Designing an antibody Fv against a BrnT family toxin

A histidine set in an acidic loop was the most distinctive residue of the site on this target, a bacterial BrnT family toxin. The site also took in lysines on a helix and a mix of nonpolar and basic residues on the strands.

Target sequence: MCVGQVVFEWNNEKNAKNKKKHGVDFEEAITIFFNMPLRVVFDPDHSEKEDRYIAIGISIKSRTLVVVHCESEDGKLVRIISARKATKNEAKILLGE

Starting Fv: VH: EVQLQQSGAELVKPGASVKLSCTASGFTVTDYYIHWVKQRPEQGLEWIGRINPESGITKYDPKFQGKATITADTSSNSAYLQLSSLTSEDTAVYYCSREDDPGTIDYWGQGTLVTVSA VL: DIQMTQSPSSLSASLGGKVTITCKASQDVLFNLAWYQHKPGKGPRLLIHYAESRPPGIPSRFSGSGSGRDYSFSISNLEPEDIATYYCLQSSGPATFGGGTKLEIK

The predicted pose of the binder on its target:
Amino acid sequence: MCVGQVVFEWNNEKNAKNKKKHGVDFEEAITIFFNMPLRVVFDPDHSEKEDRYIAIGISIKSRTLVVVHCESEDGKLVRIISARKATKNEAKILLGE
Amino acid sequence: EVQLQQSGAELVKPGASVKLSCTASGFTVTDYYIHWVKQRPEQGLEWIGRINPESGITKYDPKFQGKATITADTSSNSAYLQLSSLTSEDTAVYYCSREDDPGTIDYWGQGTLVTVSA
Amino acid sequence: DIQMTQSPSSLSASLGGKVTITCKASQDVLFNLAWYQHKPGKGPRLLIHYAESRPPGIPSRFSGSGSGRDYSFSISNLEPEDIATYYCLQSSGPATFGGGTKLEIK
């Protein structure tokens, strides 16, 4: 899925499983990348072939989400791995509280 | 129902090797990281390492480098822990567990007792 | 390597009471903190993940809180089945456990 200069991709089977487990599909998950505020943290422990990040932001459905993703070296390709609703305290970090 | 079924207790001699198994039911092992954890008698839990069964990539605590080898077999939906050059320090209960979303270890096996005795 | 310092190492409390256990990390773990109950002969049981969230099926008398390096876990309305050892676990980096807390009911 291409949004501006960034291409989003995911495994369709993982998307279906994620929606069943967390009530969040990846179509909603990517919307956090086009909203503010957005916080992104590098996850070196789970970085293998690709750099892995954890993003927290506000979706088009007005929910705060935690989205795990990998990025290409130039940041133009983003692969979504998982997404869930943030906890209350995780959402406070996004707001700077 | 999610379960991790571990192999039975082992009584082994010093210097030998042992291979413990952890079989997943209710989920596909390649969708999760599988961890191994050691608990010596009257001691706390100690992380050994993990495997990503999809890629085969492993990570170990430095204390277990050369001692532990973690593998997975997607056809049997299982992960394994091999311990080499056994000593009395290896006498422990060994647990496998799965990592759901990053940072969440949600289900654990029942544990396998390994006793190293001359 | 992230070190977890768990306190106290043991405690004793009365039925119906409340206990609190703490874990301090050597660095910020960003809510990647879980609490487990461990009884002899069984695998550990997840009680709290993401510092404060209860998985389905975990009674509300178990609670977690904290941020950054400092996390707390509480059990209210203590029951006999709560006799166990409790551990925190960080997973921001390679997993490390706290030293454990043995809970007894007097």

All structures and outcomes here were computed predictions, and none was measured in a laboratory. Numbering ran sequentially along each chain, without an antibody scheme. Binder residues are marked VH or VL.

At the start, VH Tyr33 and VH Glu99 lay against that histidine, target His46, while the second VH loop engaged target Asp45 and Glu48. VH Asp100 and VH Asp101 paired with target Lys21, and VL covered the target from Arg84 to Ile93. Each trial was compared with the best design so far, called the parent.

Trial 1. Mutating VL asparagine 32 to arginine was predicted to be tolerated, without improving on the parent, and was not kept. Asparagine had no consistent partner, whereas arginine formed a salt bridge with target Asp43 and rested on Ile54. Meanwhile, VH Pro102 lost contact with target Arg52.

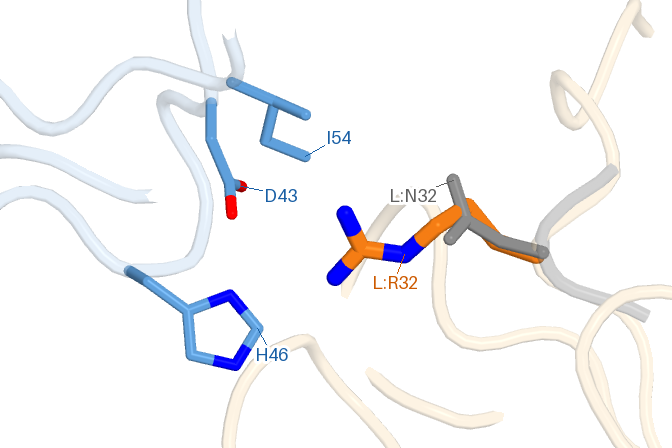
VL asparagine 32 (gray) to arginine (orange), with target Asp43, His46 and Ile54 in blue. Throughout, dashed lines are the polar contacts of just the one model drawn; only those that persist from model to model count as bonds in the text.

Trial 2. VL proline 94 to lysine was disfavored by the calculation, so proline stayed. Its ring had lain against target Asp45, which lysine only grazed, and VH Pro102 again left target Arg52. Placing opposite charges near each other did not produce a salt bridge.

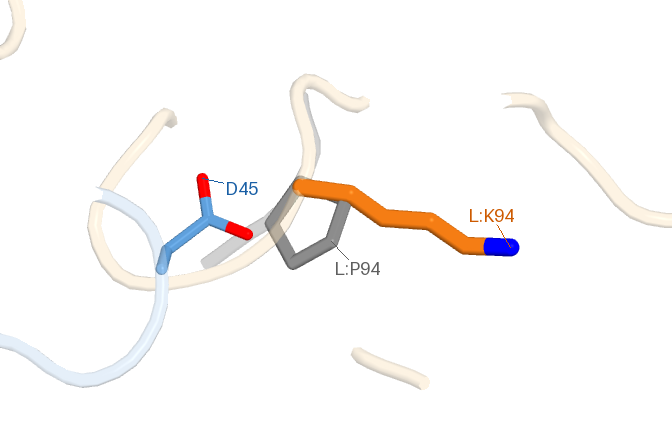
VL proline 94 to lysine, with target Asp45.

Trial 3. With VL leucine 30 changed to aspartate, the design was predicted to bind more tightly and became the parent. Leucine had only brushed target Val41. Aspartate sat against target Leu94, as neighboring VL Phe31 now did too. Better seating of this loop may have outweighed the loss of the hydrogen bond from VH Lys59 to the target Asp45 backbone and of the VH Pro102 contact with target Arg52.

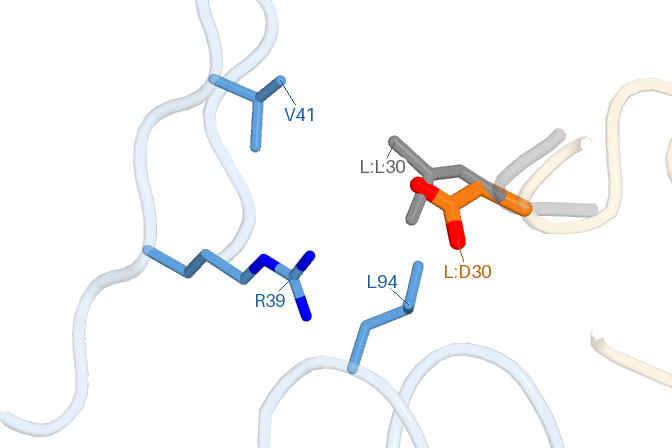
VL leucine 30 to aspartate, with target Arg39, Val41 and Leu94.

Trial 4. VH aspartate 100 to serine was predicted to be severely damaging and was dropped. Aspartate had formed a salt bridge with target Lys21, which neutral serine could not replace. The variant could not be placed reliably on the target, so the importance of that bridge remained an inference.

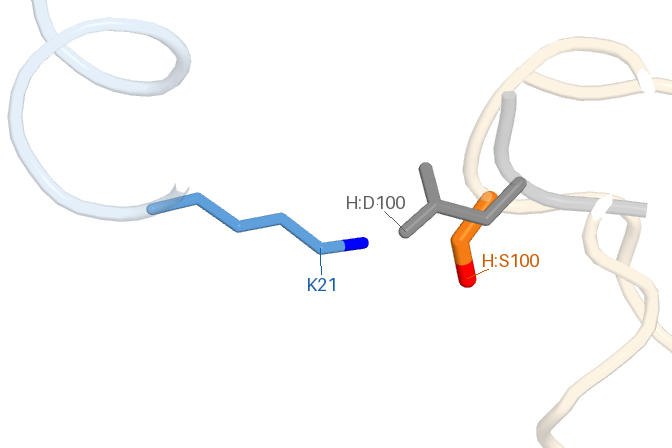
VH aspartate 100 to serine, with target Lys21.

Trial 5. The calculation was indifferent to VL glycine 93 to alanine, and the parent stood. Both residues merely skimmed target Asp45, and the added methyl group found no new partner.

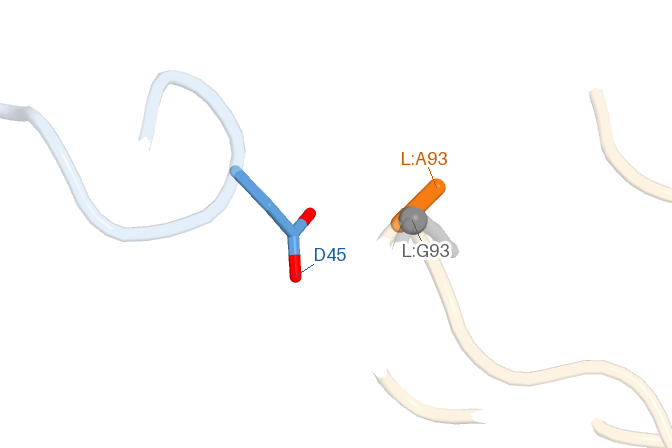
VL glycine 93 to alanine, with target Asp45.

Trial 6. VH arginine 50 to histidine was predicted to be tolerated, with no gain, and arginine was retained. Arginine had held target Asp45 through packing, a salt bridge and a hydrogen bond to its backbone, while histidine scarcely reached it. VL Glu52 also lost its bond to the target Asn89 backbone. The contacts did not explain why these losses cost so little.

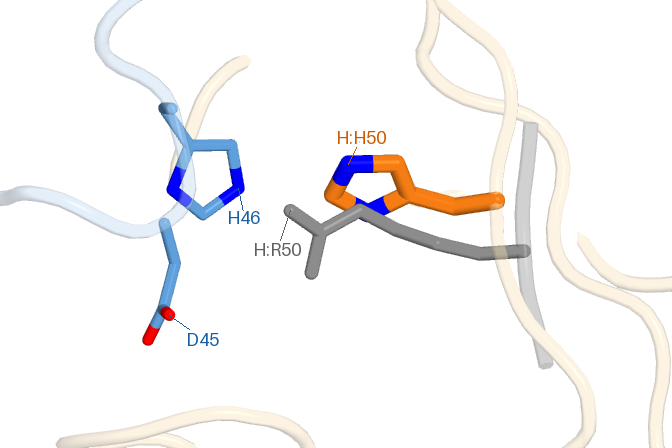
VH arginine 50 to histidine, with target Asp45 and His46.

Trial 7. Changing VH glycine 103 to histidine left predicted binding about the same and was not carried forward. Glycine had hardly met target His46, whereas histidine hydrogen bonded to target Asp43 and leaned on Ile54. As in trial 1, reaching these residues brought no clear benefit.

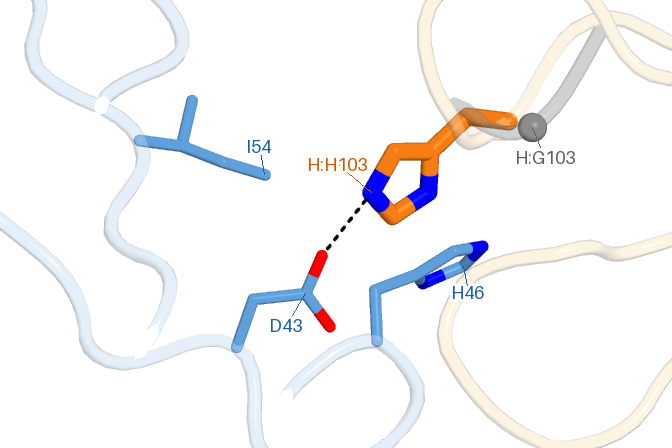
VH glycine 103 to histidine, with target Asp43, His46 and Ile54.

Trial 8. VH proline 102 to methionine was predicted to stabilize the complex and gave the new parent. Proline had rested only on target Val68, but methionine spread across target Val66, Val68, Ser82, Ala83 and Arg84. Its long, flexible, nonpolar side chain probably filled this patch on the strands more completely. Beside it, VH Asp101 gained packing and a backbone hydrogen bond with target Ser82.

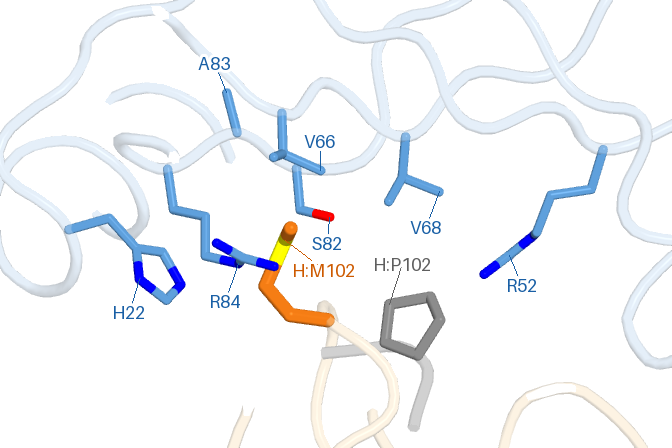
VH proline 102 to methionine, with target residues including Val66, Val68, Ser82, Ala83 and Arg84.

Trial 9. VL glutamate 52 to lysine was strongly disfavored by the calculation and was discarded. Glutamate had nestled against target Thr87 and Asn89, hydrogen bonding to both, including the Asn89 backbone. No dependable arrangement emerged for the variant. Lysine's charged amine cannot accept hydrogen bonds, which plausibly broke this network.

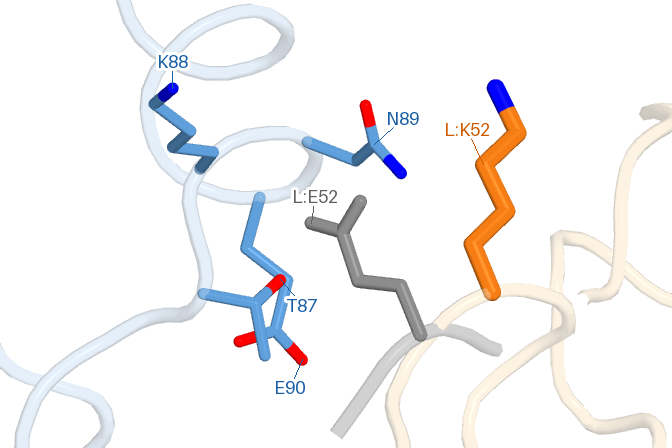
VL glutamate 52 to lysine, with target Thr87, Lys88, Asn89 and Glu90.

Trial 10. Together, VH aspartate 100 to tyrosine and VL tyrosine 50 to glutamate were predicted to destabilize the complex greatly, and neither was kept. They removed a charge paired with target Lys21 and a ring lying on target Arg84, leaving the binding geometry uncertain. Trial 4 suggested that losing the aspartate might suffice, but the effects could not be separated.

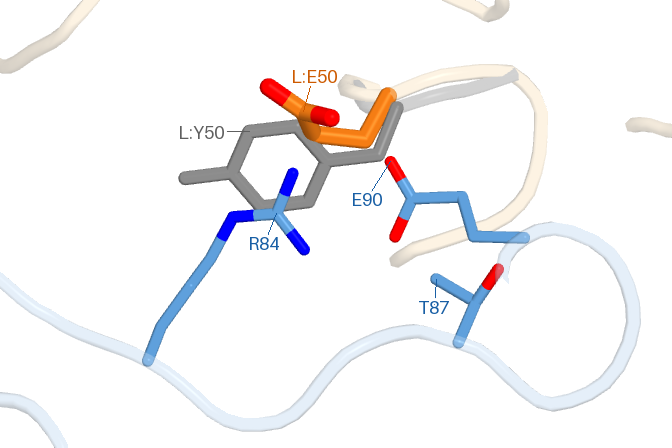
VL tyrosine 50 to glutamate, laid onto the parent's pose, with target Arg84, Thr87 and Glu90.

Trial 11. VL asparagine 32 to arginine, combined with VL alanine 51 to glycine, was predicted to be advantageous, and both entered the parent. Arginine reached target Ile54 where asparagine had made no lasting contact. Neither residue at VL 51 engaged the target steadily. VH Asp101 shifted, trading hydrogen bonds with target His22 and Ser82 for a salt bridge with Lys14, a backbone hydrogen bond to Arg52 and contact with Ile81. VH Arg50 lost its packing against target Asp45. Arginine alone had been neutral on an earlier parent, so the gain could not be assigned to either mutation.

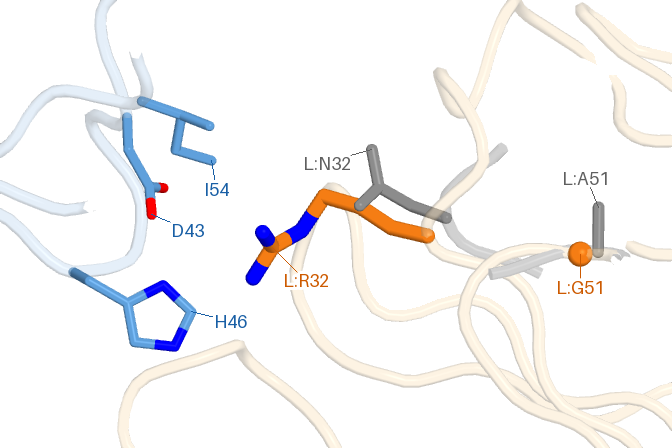
VL asparagine 32 to arginine and VL alanine 51 to glycine, with target Asp43, His46 and Ile54.

Trial 12. After mutation of VH aspartate 106 to arginine, the design was predicted to bind far more weakly and was set aside. Aspartate had made only glancing contact with target Lys21, yet the variant had no trustworthy placement. Repulsion from that lysine or a changed loop shape was possible, but the contacts did not settle the cause.

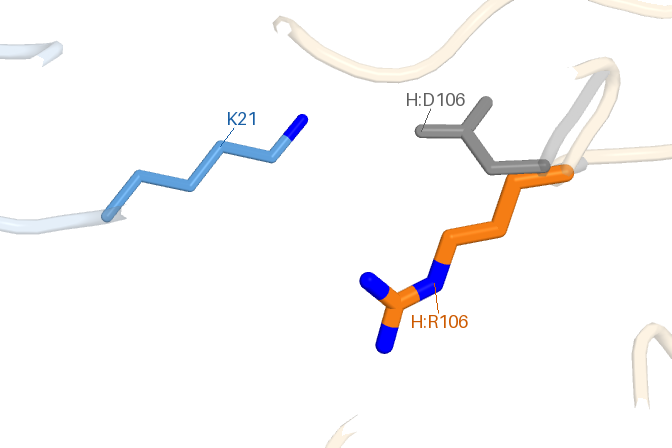
VH aspartate 106 to arginine, laid onto the parent's pose, with target Lys21.

Trial 13. VH methionine 102 to serine was predicted to be damaging, so methionine remained. Serine and the VH Asp101 backbone both gained hydrogen bonds to target Ser82, but the broad packing across the strands vanished. Taken with the proline comparison, this suggested that nonpolar bulk mattered more here than added polar bonds.

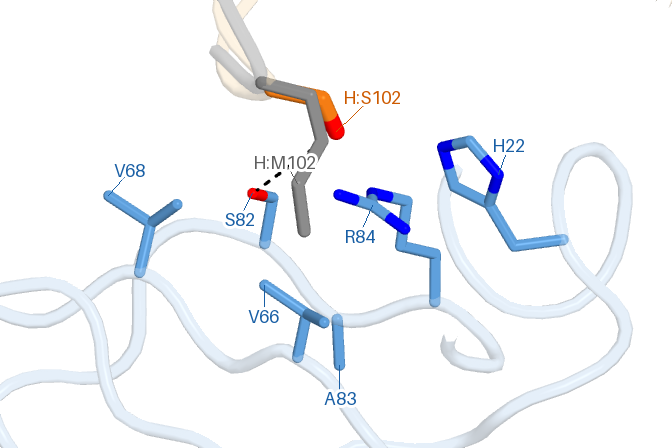
VH methionine 102 to serine, with target residues including Val66, Val68 and Ser82.

Trial 14. The calculation heavily disfavored VL tyrosine 50 to arginine, and tyrosine was kept. Both side chains lay on target Arg84, but arginine brought positive charges together, a likely source of repulsion. VH Asp101 also moved from target Lys14, Arg52 and Ile81 to Lys21 and Ser82. Glutamate had fared poorly here too, though only in a double mutation, so the neutral ring itself may have mattered.

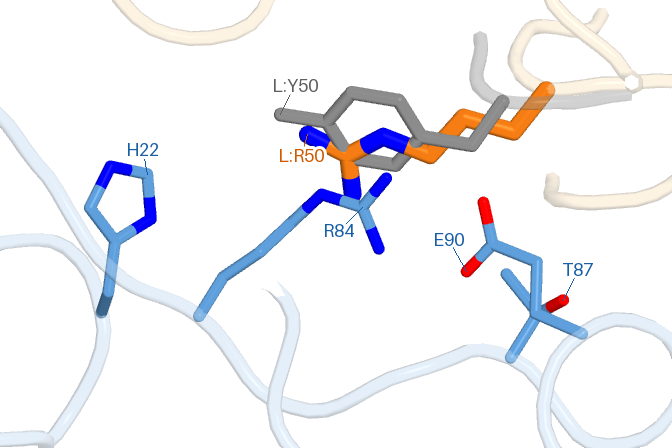
VL tyrosine 50 to arginine, with target His22, Arg84, Thr87 and Glu90.

Trial 15. Pairing VH aspartate 31 to phenylalanine with VL serine 92 to alanine was predicted to destabilize the complex, and the parent stood. VH 31 exchanged a faint contact with target Lys17 for one with Lys14, while VL 92 stayed at the fringe of target Asp43 and Asp45. VH Asp101 lost its salt bridge with target Lys14, and VH Arg98 approached target Lys21. Poorer charge matching was a plausible cause, although neither mutation was tested alone.

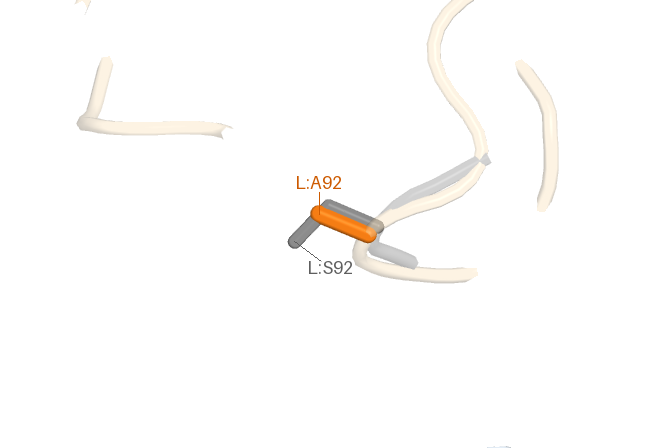
VL serine 92 to alanine, with no target residue close enough to be drawn.

The best design came from trial 11. It carried VH proline 102 to methionine, VL leucine 30 to aspartate, VL asparagine 32 to arginine and VL alanine 51 to glycine, and was predicted to bind far more tightly than the start. In its confidently modelled interface, VL Asp30 formed a salt bridge with target Arg39.

Final Fv: VH: EVQLQQSGAELVKPGASVKLSCTASGFTVTDYYIHWVKQRPEQGLEWIGRINPESGITKYDPKFQGKATITADTSSNSAYLQLSSLTSEDTAVYYCSREDDMGTIDYWGQGTLVTVSA VL: DIQMTQSPSSLSASLGGKVTITCKASQDVDFRLAWYQHKPGKGPRLLIHYGESRPPGIPSRFSGSGSGRDYSFSISNLEPEDIATYYCLQSSGPATFGGGTKLEIK

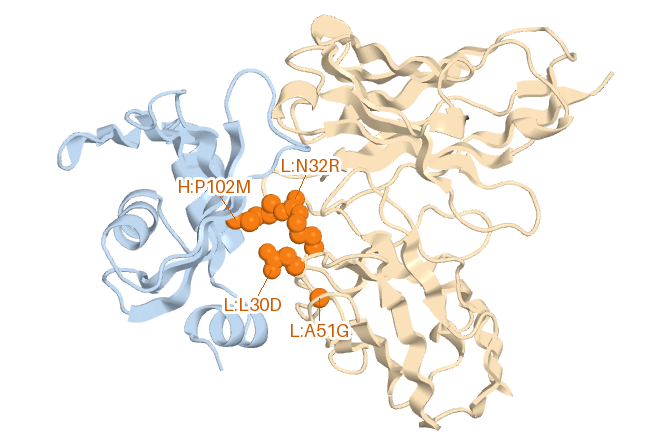
The final complex, with the target pale blue, the binder pale orange and side chains that differ from the start as orange spheres.

Overall, the predictions favored a long nonpolar side chain at VH 102 over target Val66 and Val68, tyrosine at VL 50 against target Arg84, and a hydrogen bond acceptor at VL 52 facing target Thr87 and Asn89. They also favored aspartate at VH 100 and VH 106 near target Lys21, aspartate at VL 30, proline at VL 94, and VL Arg32 together with VL Gly51. The contacts of VH Tyr33 and VH Glu99 with target His46 persisted but went untested, and extra bonds to target Asp43 brought no gain by themselves. The changes to avoid, by these calculations, were shrinking VH 102, removing the acid at VH 100, and placing positive charge at VH 106, VL 50, VL 52 or VL 94.